# Fitting a minibinder to a strand edge of a DUF2195 protein

The surface we are looking at is the edge of a β-strand and, beside it, a largely nonpolar patch with a few charged residues at its rim. It belongs to our target, a DUF2195 domain-containing protein from Gammaproteobacteria.

Here is the target: MAVLKYSLLLLSLIPVYSQAITSKEIVIENKLSSCINIKASEIFYVDGMPILEVSNQIIKPSSECGCRSLISEYSSNLVMDGYESRLLTAKLIFEGEKSKFPLATSNKIIGDYSVLIKIYCALPD

And here is the starting binder, 64 residues long: EEEEEEEVEEEPEDGGVRFEALPDGQLRITVGGQWYDLPVDPDATESDYLKIFKAFARVFRPPQ

The predicted pose of the binder on its target:
């Protein structure tokens, strides 16, 4: 009977290491952090389009961070070995407690690469 | 005082999602007073653009 307990312990050592699914890495480069904190939460998919849900913490209006307007911009960029490829840009006004950031038109474009989100003031030019 | 769509050659969409082709080869999608500029896949079909359009509409549709 004691031998059976050792067999159960051996089985319990292995099952926790099943890591077949890994999420892609999202990196946020936020130049507006003195006005708004952006915290990545989850990625979800709408018709194969990857959407990053973020939490907004608005500290003060973007016009007080050197922006010329209330409009901010983010770009979504695919990161490869020393190379960035722009997937899209977006202009928006941060409002409320949550925002949805489309990352690309299809998750197939991203594959297993990391995504770099850059957040900055939208410029008129 | 009503605008004709001929200026932009874009059929107006109710619900606030529109798209237009830009001269630099990008596609602009406008929804909810926001806009997204993305590269156009030269192999994309009209059906592919409809899927993208519907995805943006679903993402920014208010909950019921």
């Amino acid at each position: 009977m004691a031998v059976l307990k050792y067999s159960l312990l051996l089985l319990s050592l292995i099952p926790v290491y099943s890591q077949a699914i890994t999420s892609k890495e999202i990196v946020i480069e936020n130049k507006l952090s003195s006005c708004i904190n952006i915290k990545a939460s989850e990625i979800f998919y709408v018709d194969g389009m990857p959407i990053l849900e973020v939490s907004n913490q608005i500290i003060k209006p973007s016009s007080e961070c050197g922006c010329r307007s209330l409009i901010s911009e983010y770009s979504s960029n695919l990161v490869m070995d020393g190379y960035e490829s722009r997937l899209l840009t977006a202009k928006l006004i941060f409002e409320g407690e949550k925002s949805k950031f489309p990352l690309a038109t299809s998750n197939k474009i991203i594959g297993d690469y990391s995504v770099l989100i850059k957040i900055y003031c939208a410029l008129p030019d | 005082e009503e605008e004709e769509e001929e200026e932009v050659e874009e059929e107006p969409e109710d619900g606030g999602v529109r798209f237009e082709a830009l001269p630099d080869g990008q596609l602009r999608i406008t929804v909810g007073g926001q806009w997204y500029d993305l590269p156009v896949d030269p192999d994309a079909t009209e059906s592919d653009y409809l899927k993208i359009f519907k995805a943006f509409a679903r993402v920014f549709r208010p909950p019921q």

Every structure and binding effect we discuss is computed, and none has been measured.

The binder's third strand pairs with the target, its W35 and D37 making backbone hydrogen bonds to target K91 and T89. Its helix covers target V46, M49, I51 and P102. Each mutant is made from the working design, the best binder up to that point, and is compared with it. Edits are always in the binder.

## The helix face and the paired strand

We begin with I52F, F56M and R58G, all in the helix, and this mutant is a poorer predicted binder. In the starting design, I52 touches target T105, F56 lies against target M49 and P102, and R58 meets target V46 while forming a salt bridge with target D47. The mutant cannot be placed reliably. Reshaped packing, the missing charge or a helix loosened by glycine could each contribute.

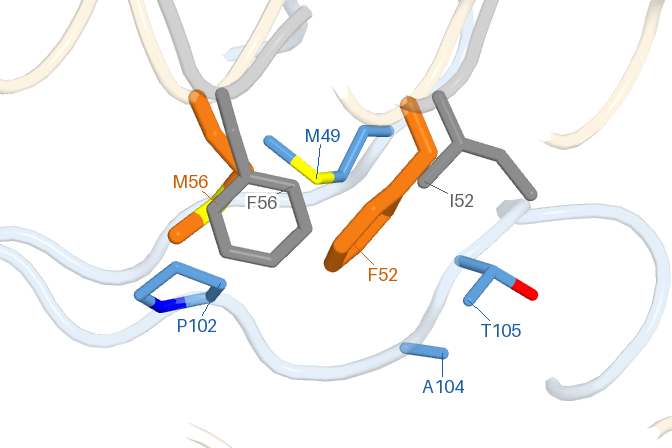
F56M and I52F near target M49, P102, A104 and T105, with old side chains gray, new ones orange and target residues blue. Only one of the repeated predictions is pictured each time, with dashes for its possible hydrogen bonds; the text goes by what most predictions agree on, which may be fewer bonds.

P12I, Q26R and W35E together are predicted to be neutral, so we keep the starting design. Binder positions 12, in a loop, and 26, in the second strand, make no lasting contact. Glutamate at 35 gives up tryptophan's packing against target K91 but retains the backbone hydrogen bond, suggesting that the large ring is dispensable.

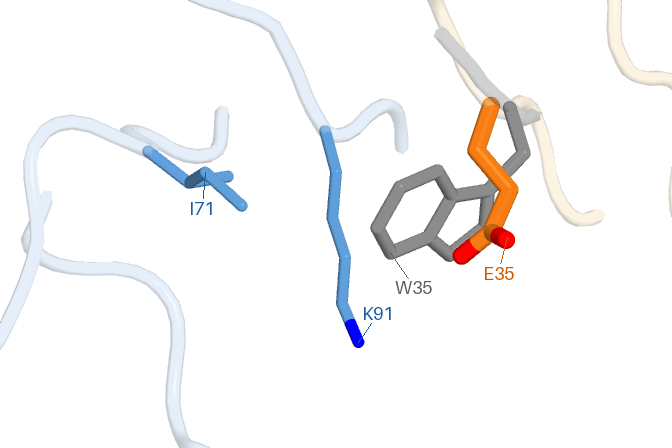
W35E beside target I71 and K91.

Along the third strand, Y36T, D37S and P39M are predicted to destabilize the complex. Beforehand, Y36 rests on target A90 and P102, D37 pairs with target T89, and P39 only grazes target R86 and L87. No dependable arrangement emerges afterward. Threonine may be too short to replace the ring, though we cannot separate the edits.

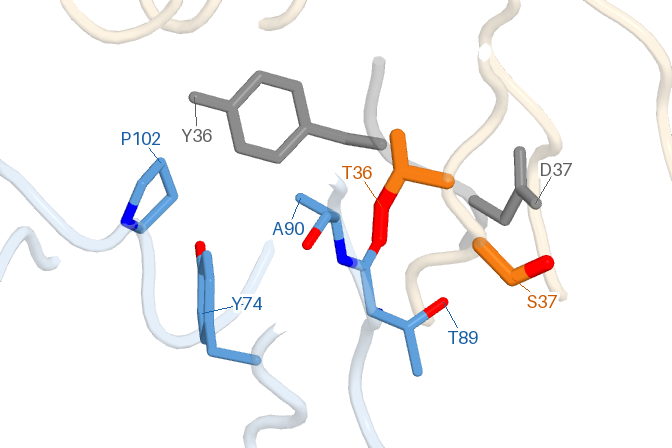
Y36T and D37S with target Y74, T89, A90 and P102.

Back in the helix, F56I with F60E is expected to reduce affinity. Both phenylalanines touch target P102, and F56 also reaches target M49. The mutant's position is uncertain, but aromatic faces pack well against proline, and a smaller branched chain and a carboxylate are plausibly poor substitutes.

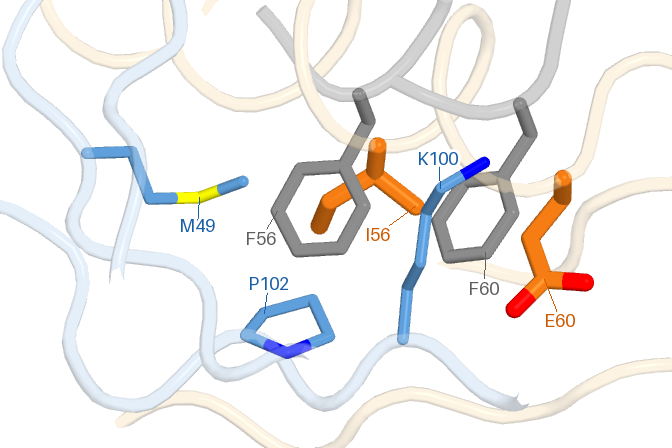
F56I and F60E near target M49, K100 and P102.

Now take W35E, L38A and P39R, which are predicted to stabilize the complex greatly. This mutant becomes the working design. Where L38 touched target T105, A38 sits against target L88. R39 lies against target L87 and pairs with its backbone, hydrogen-bonds to target S85, and uses its own backbone to bond to target T105.

Proline has no amide hydrogen to donate, so replacing it probably lets the strand pairing extend, while the small alanine may allow a closer approach. E35 keeps its backbone bond to target K91. Since W35E also appeared in a neutral mutant, the gain likely comes from position 38, position 39 or both.

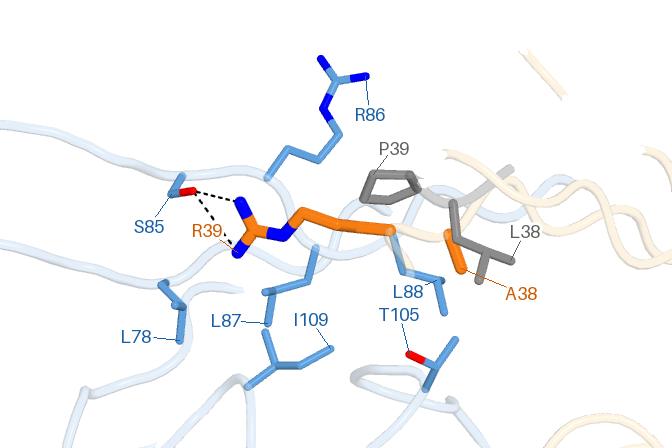
P39R and L38A among target S85, R86, L87, L88 and T105.

The conservative set Q34N, E35D and D37E is predicted to be tolerated, without a gain, and is not kept. Binder residue 34 still touches target L92, and the backbone bonds to target K91 and T89 persist. That makes sense for main-chain pairing, which need not depend on side-chain length.

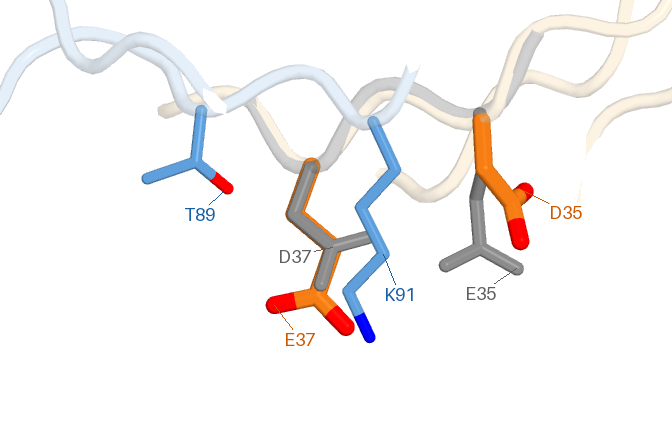
E35D and D37E opposite target T89 and K91.

With E2D and F19A, predicted binding hardly changes, and the working design stands. Binder position 2, near the amino terminus, and position 19, in the first strand, have no persistent contact with the target before or after.

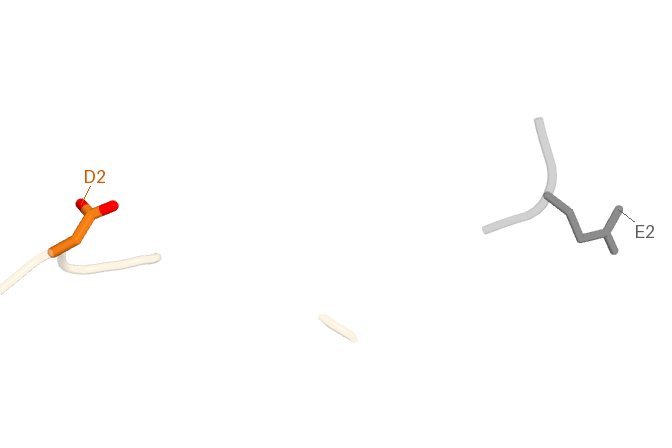
E2D, with the old binder laid onto the new pose and no target residue near enough to draw.

## Where strand and helix meet the nonpolar patch

Y36R and F60R are predicted to be severely damaging. The rings they replace both meet target P102, with Y36 also covering target A90, and the mutant has no well-defined placement. A reasonable inference is that this nonpolar spot cannot repay the cost of stripping water from charged groups.

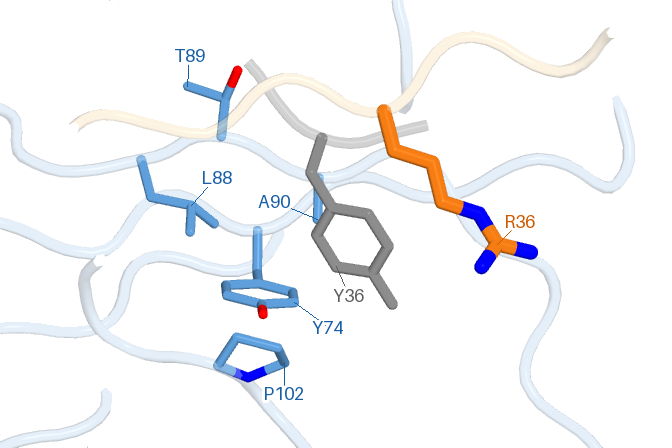
Y36R, laid onto the earlier design's pose, near target Y74, A90 and P102.

A38V, R58K and F60I give a much poorer predicted binder. K58 preserves arginine's contact with target V46 and its salt bridge to target D47, but I60 loses hold of target P102. V38 touches target T105 as well as L88, and the backbone bond from binder R39 to target T105 disappears. Crowding by valine, loss of the ring, or both could be responsible.

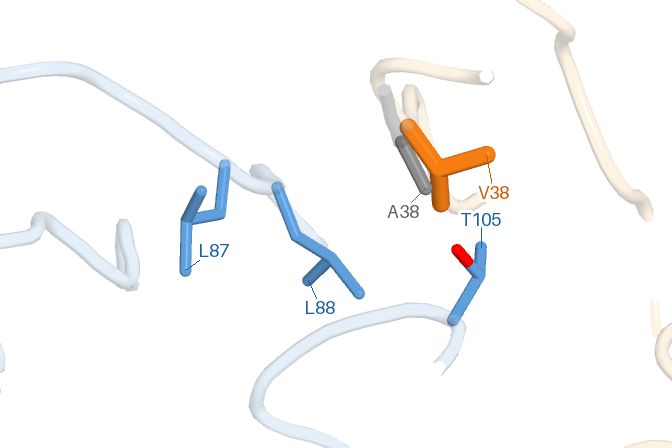
A38V beside target L87, L88 and T105.

For E35G, Y36E and D37E, we expect sharply reduced affinity. These positions normally pair with target K91 and T89 and cover target A90 and P102, but the new contacts cannot be assigned with confidence. D37E was tolerated earlier, so suspicion falls on glycine loosening the strand and on a charge replacing the ring.

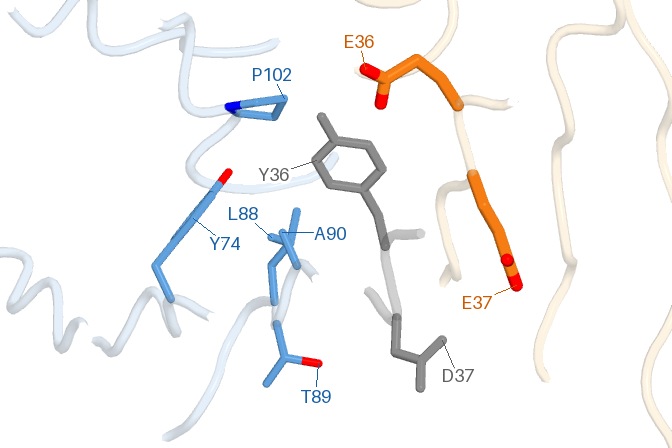
Y36E and D37E, laid onto the earlier design's pose, near target T89, A90 and P102.

The mutant carrying E35L, R39Y and A55R is predicted to be strongly deleterious. In the working design, E35 pairs with target K91, R39 engages target S85, L87 and T105, and A55 nestles against target V46 and M49. Lacking a trustworthy structure, we can only suggest that arginine is too bulky at 55, or that tyrosine cannot reproduce the interactions at 39.

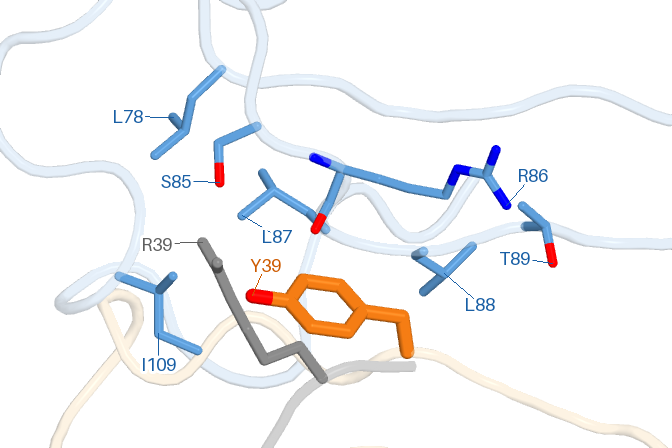
R39Y, laid onto the earlier design's pose, near target S85, R86 and L87.

Y36L with D37E is predicted to destabilize the complex. E37 maintains the backbone bond to target T89, while L36 reaches target A90 but no longer P102. Given the earlier tolerance of D37E, leucine is the likelier cause: being nonpolar seems insufficient without a ring's reach.

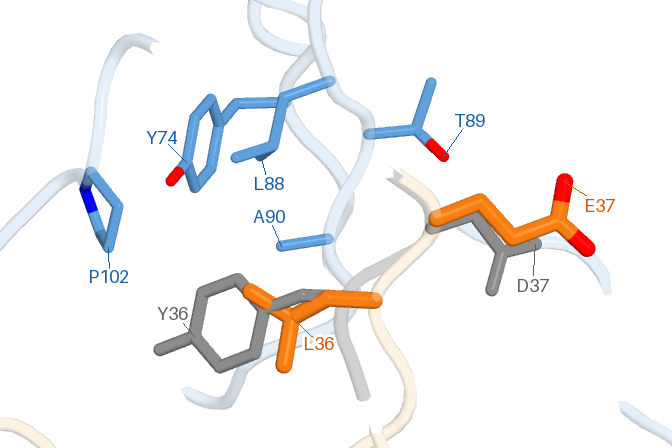
Y36L and D37E with target Y74, T89, A90 and P102.

E1N, Y36F and K54R are predicted to be beneficial, and all three enter the working design. F36 spans target A90 and P102 as tyrosine did. Binder residue 1 stays clear of the target, and residue 54 still only brushes target D47. Nearby, binder Q34 trades its contact with target L92 for a hydrogen bond to the backbone of target K91. Shedding the hydroxyl may suit the nonpolar patch, although that edit is not tested alone.

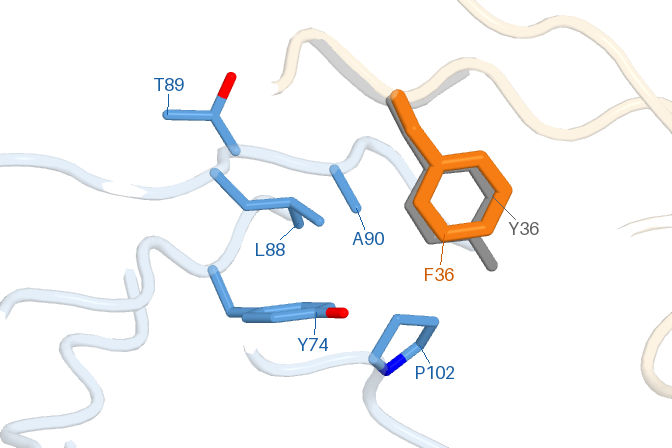
Y36F among target Y74, L88, A90 and P102.

## The helix flank and neighboring loops

D24P and A55T are predicted to be neutral and are not carried forward. Binder loop position 24 makes no sustained contact, and T55 meets target V46 and M49 as alanine did. Binder I52 gains contact with target M49, and binder F60 with target K100, while Q34 loses its bond to target K91. These shifts may offset one another.

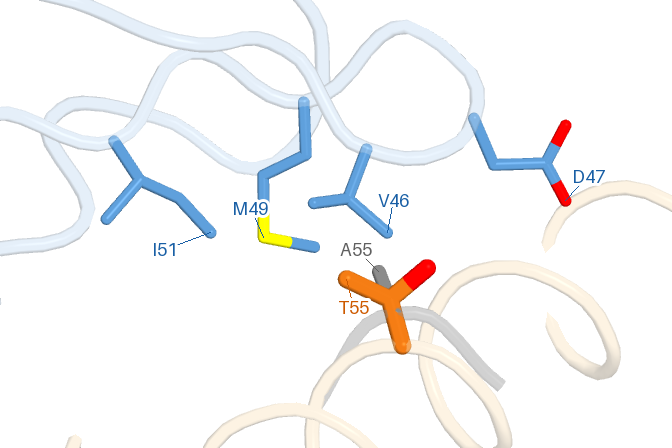
A55T beside target V46, D47, M49 and I51.

The loop edits D24P, G32K and V40A are expected to reduce affinity. Positions 24 and 32 remain out of steady contact, and shortening V40 removes a faint touch on target T105. So small a change hardly explains the result; an effect on the binder's own shape is possible.

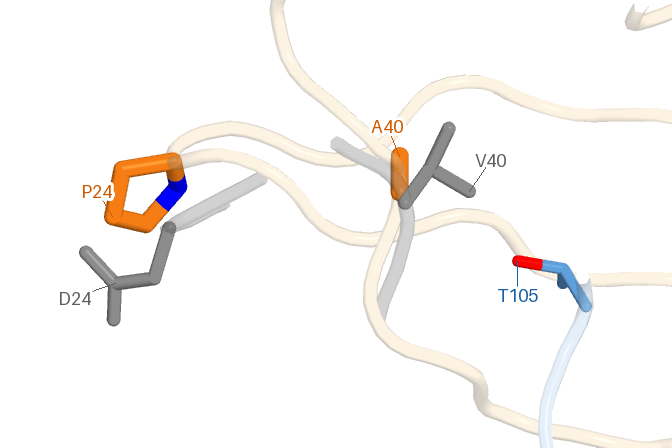
V40A and D24P, with target T105.

Pairing A55T with R61G is predicted to be advantageous, giving us a new working design. T55 again meets target V46 and M49, and binder I52 and F60 again pick up target M49 and K100. Binder K51 now leans against target D47, while binder R58 loses both its salt bridge there and its contact with target V46. The bond from Q34 to target K91 also goes.

Binder position 61 has no lasting target contact as either residue. Because A55T was neutral alongside D24P, glycine just past the helix may help it settle, alone or together with threonine.

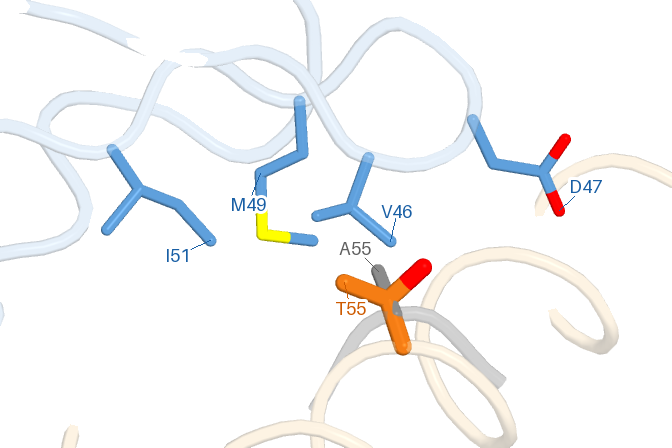
A55T with target V46, D47, M49 and I51.

F19A, I29V and V40A make a poorer predicted binder, which we set aside. Binder positions 19 and 29 stay off the interface, and A40 lightly touches target T105 and I109, where valine brushed only T105. Binder Q34 regains target L92, but I52 loses target M49. Trimming these side chains may weaken the binder's core. V40A features in both this setback and the earlier loop mutant, though never alone.

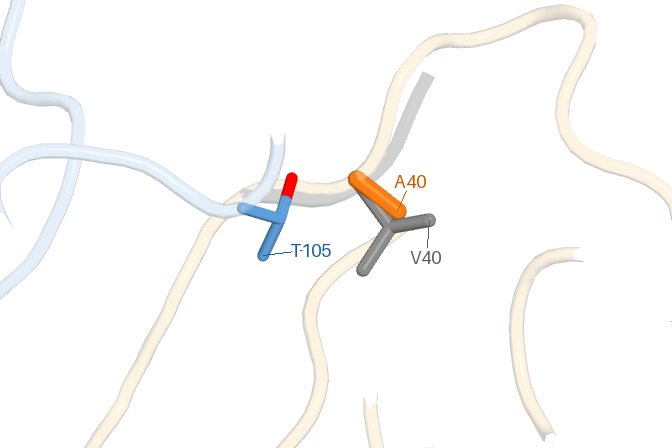
V40A near target T105.

## The interface as a whole

The best design overall carries E1N, W35E, Y36F, L38A, P39R, K54R, A55T and R61G. It is a far better predicted binder than the start, and its interface is modelled with confidence.

Its sequence is: NEEEEEEVEEEPEDGGVRFEALPDGQLRITVGGQEFDARVDPDATESDYLKIFRTFARVFGPPQ

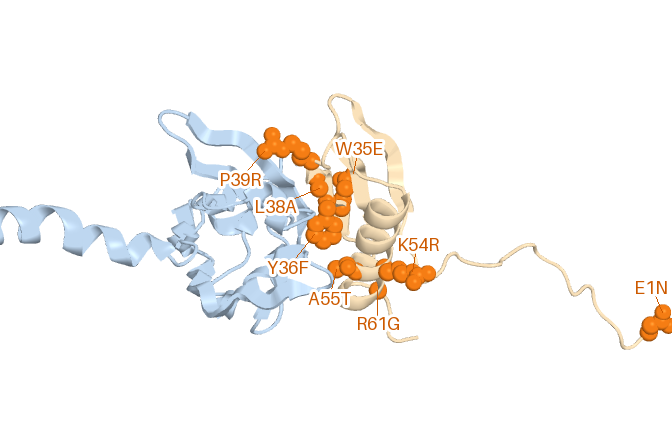
The final complex, with the target pale blue, the binder pale orange and side chains that differ from the start as orange spheres.

So what does this target want? The predictions favor a binder strand whose positions 35, 37 and 39 pair with the backbone of target K91, T89 and L87. Acidic side chains suit 35 and 37, and E35 forms a salt bridge with target K91 in the final model. The largest predicted gain comes with a small alanine at 38, against target L88, together with arginine in place of proline at 39.

Beside that strand, they favor aromatic rings at binder positions 36, 56 and 60 around target P102, with phenylalanine at each in the best design. Binder I52, a compact residue such as threonine at 55, and V59 complete the cover over target V46, M49 and I51. The salt bridge from binder R58 appears dispensable.

The predictions argue against charged or nonaromatic replacements for those rings, extra bulk at 38, a long charged side chain at 55 and a shortened V40. Each of those cautions is an inference from edits made in combination.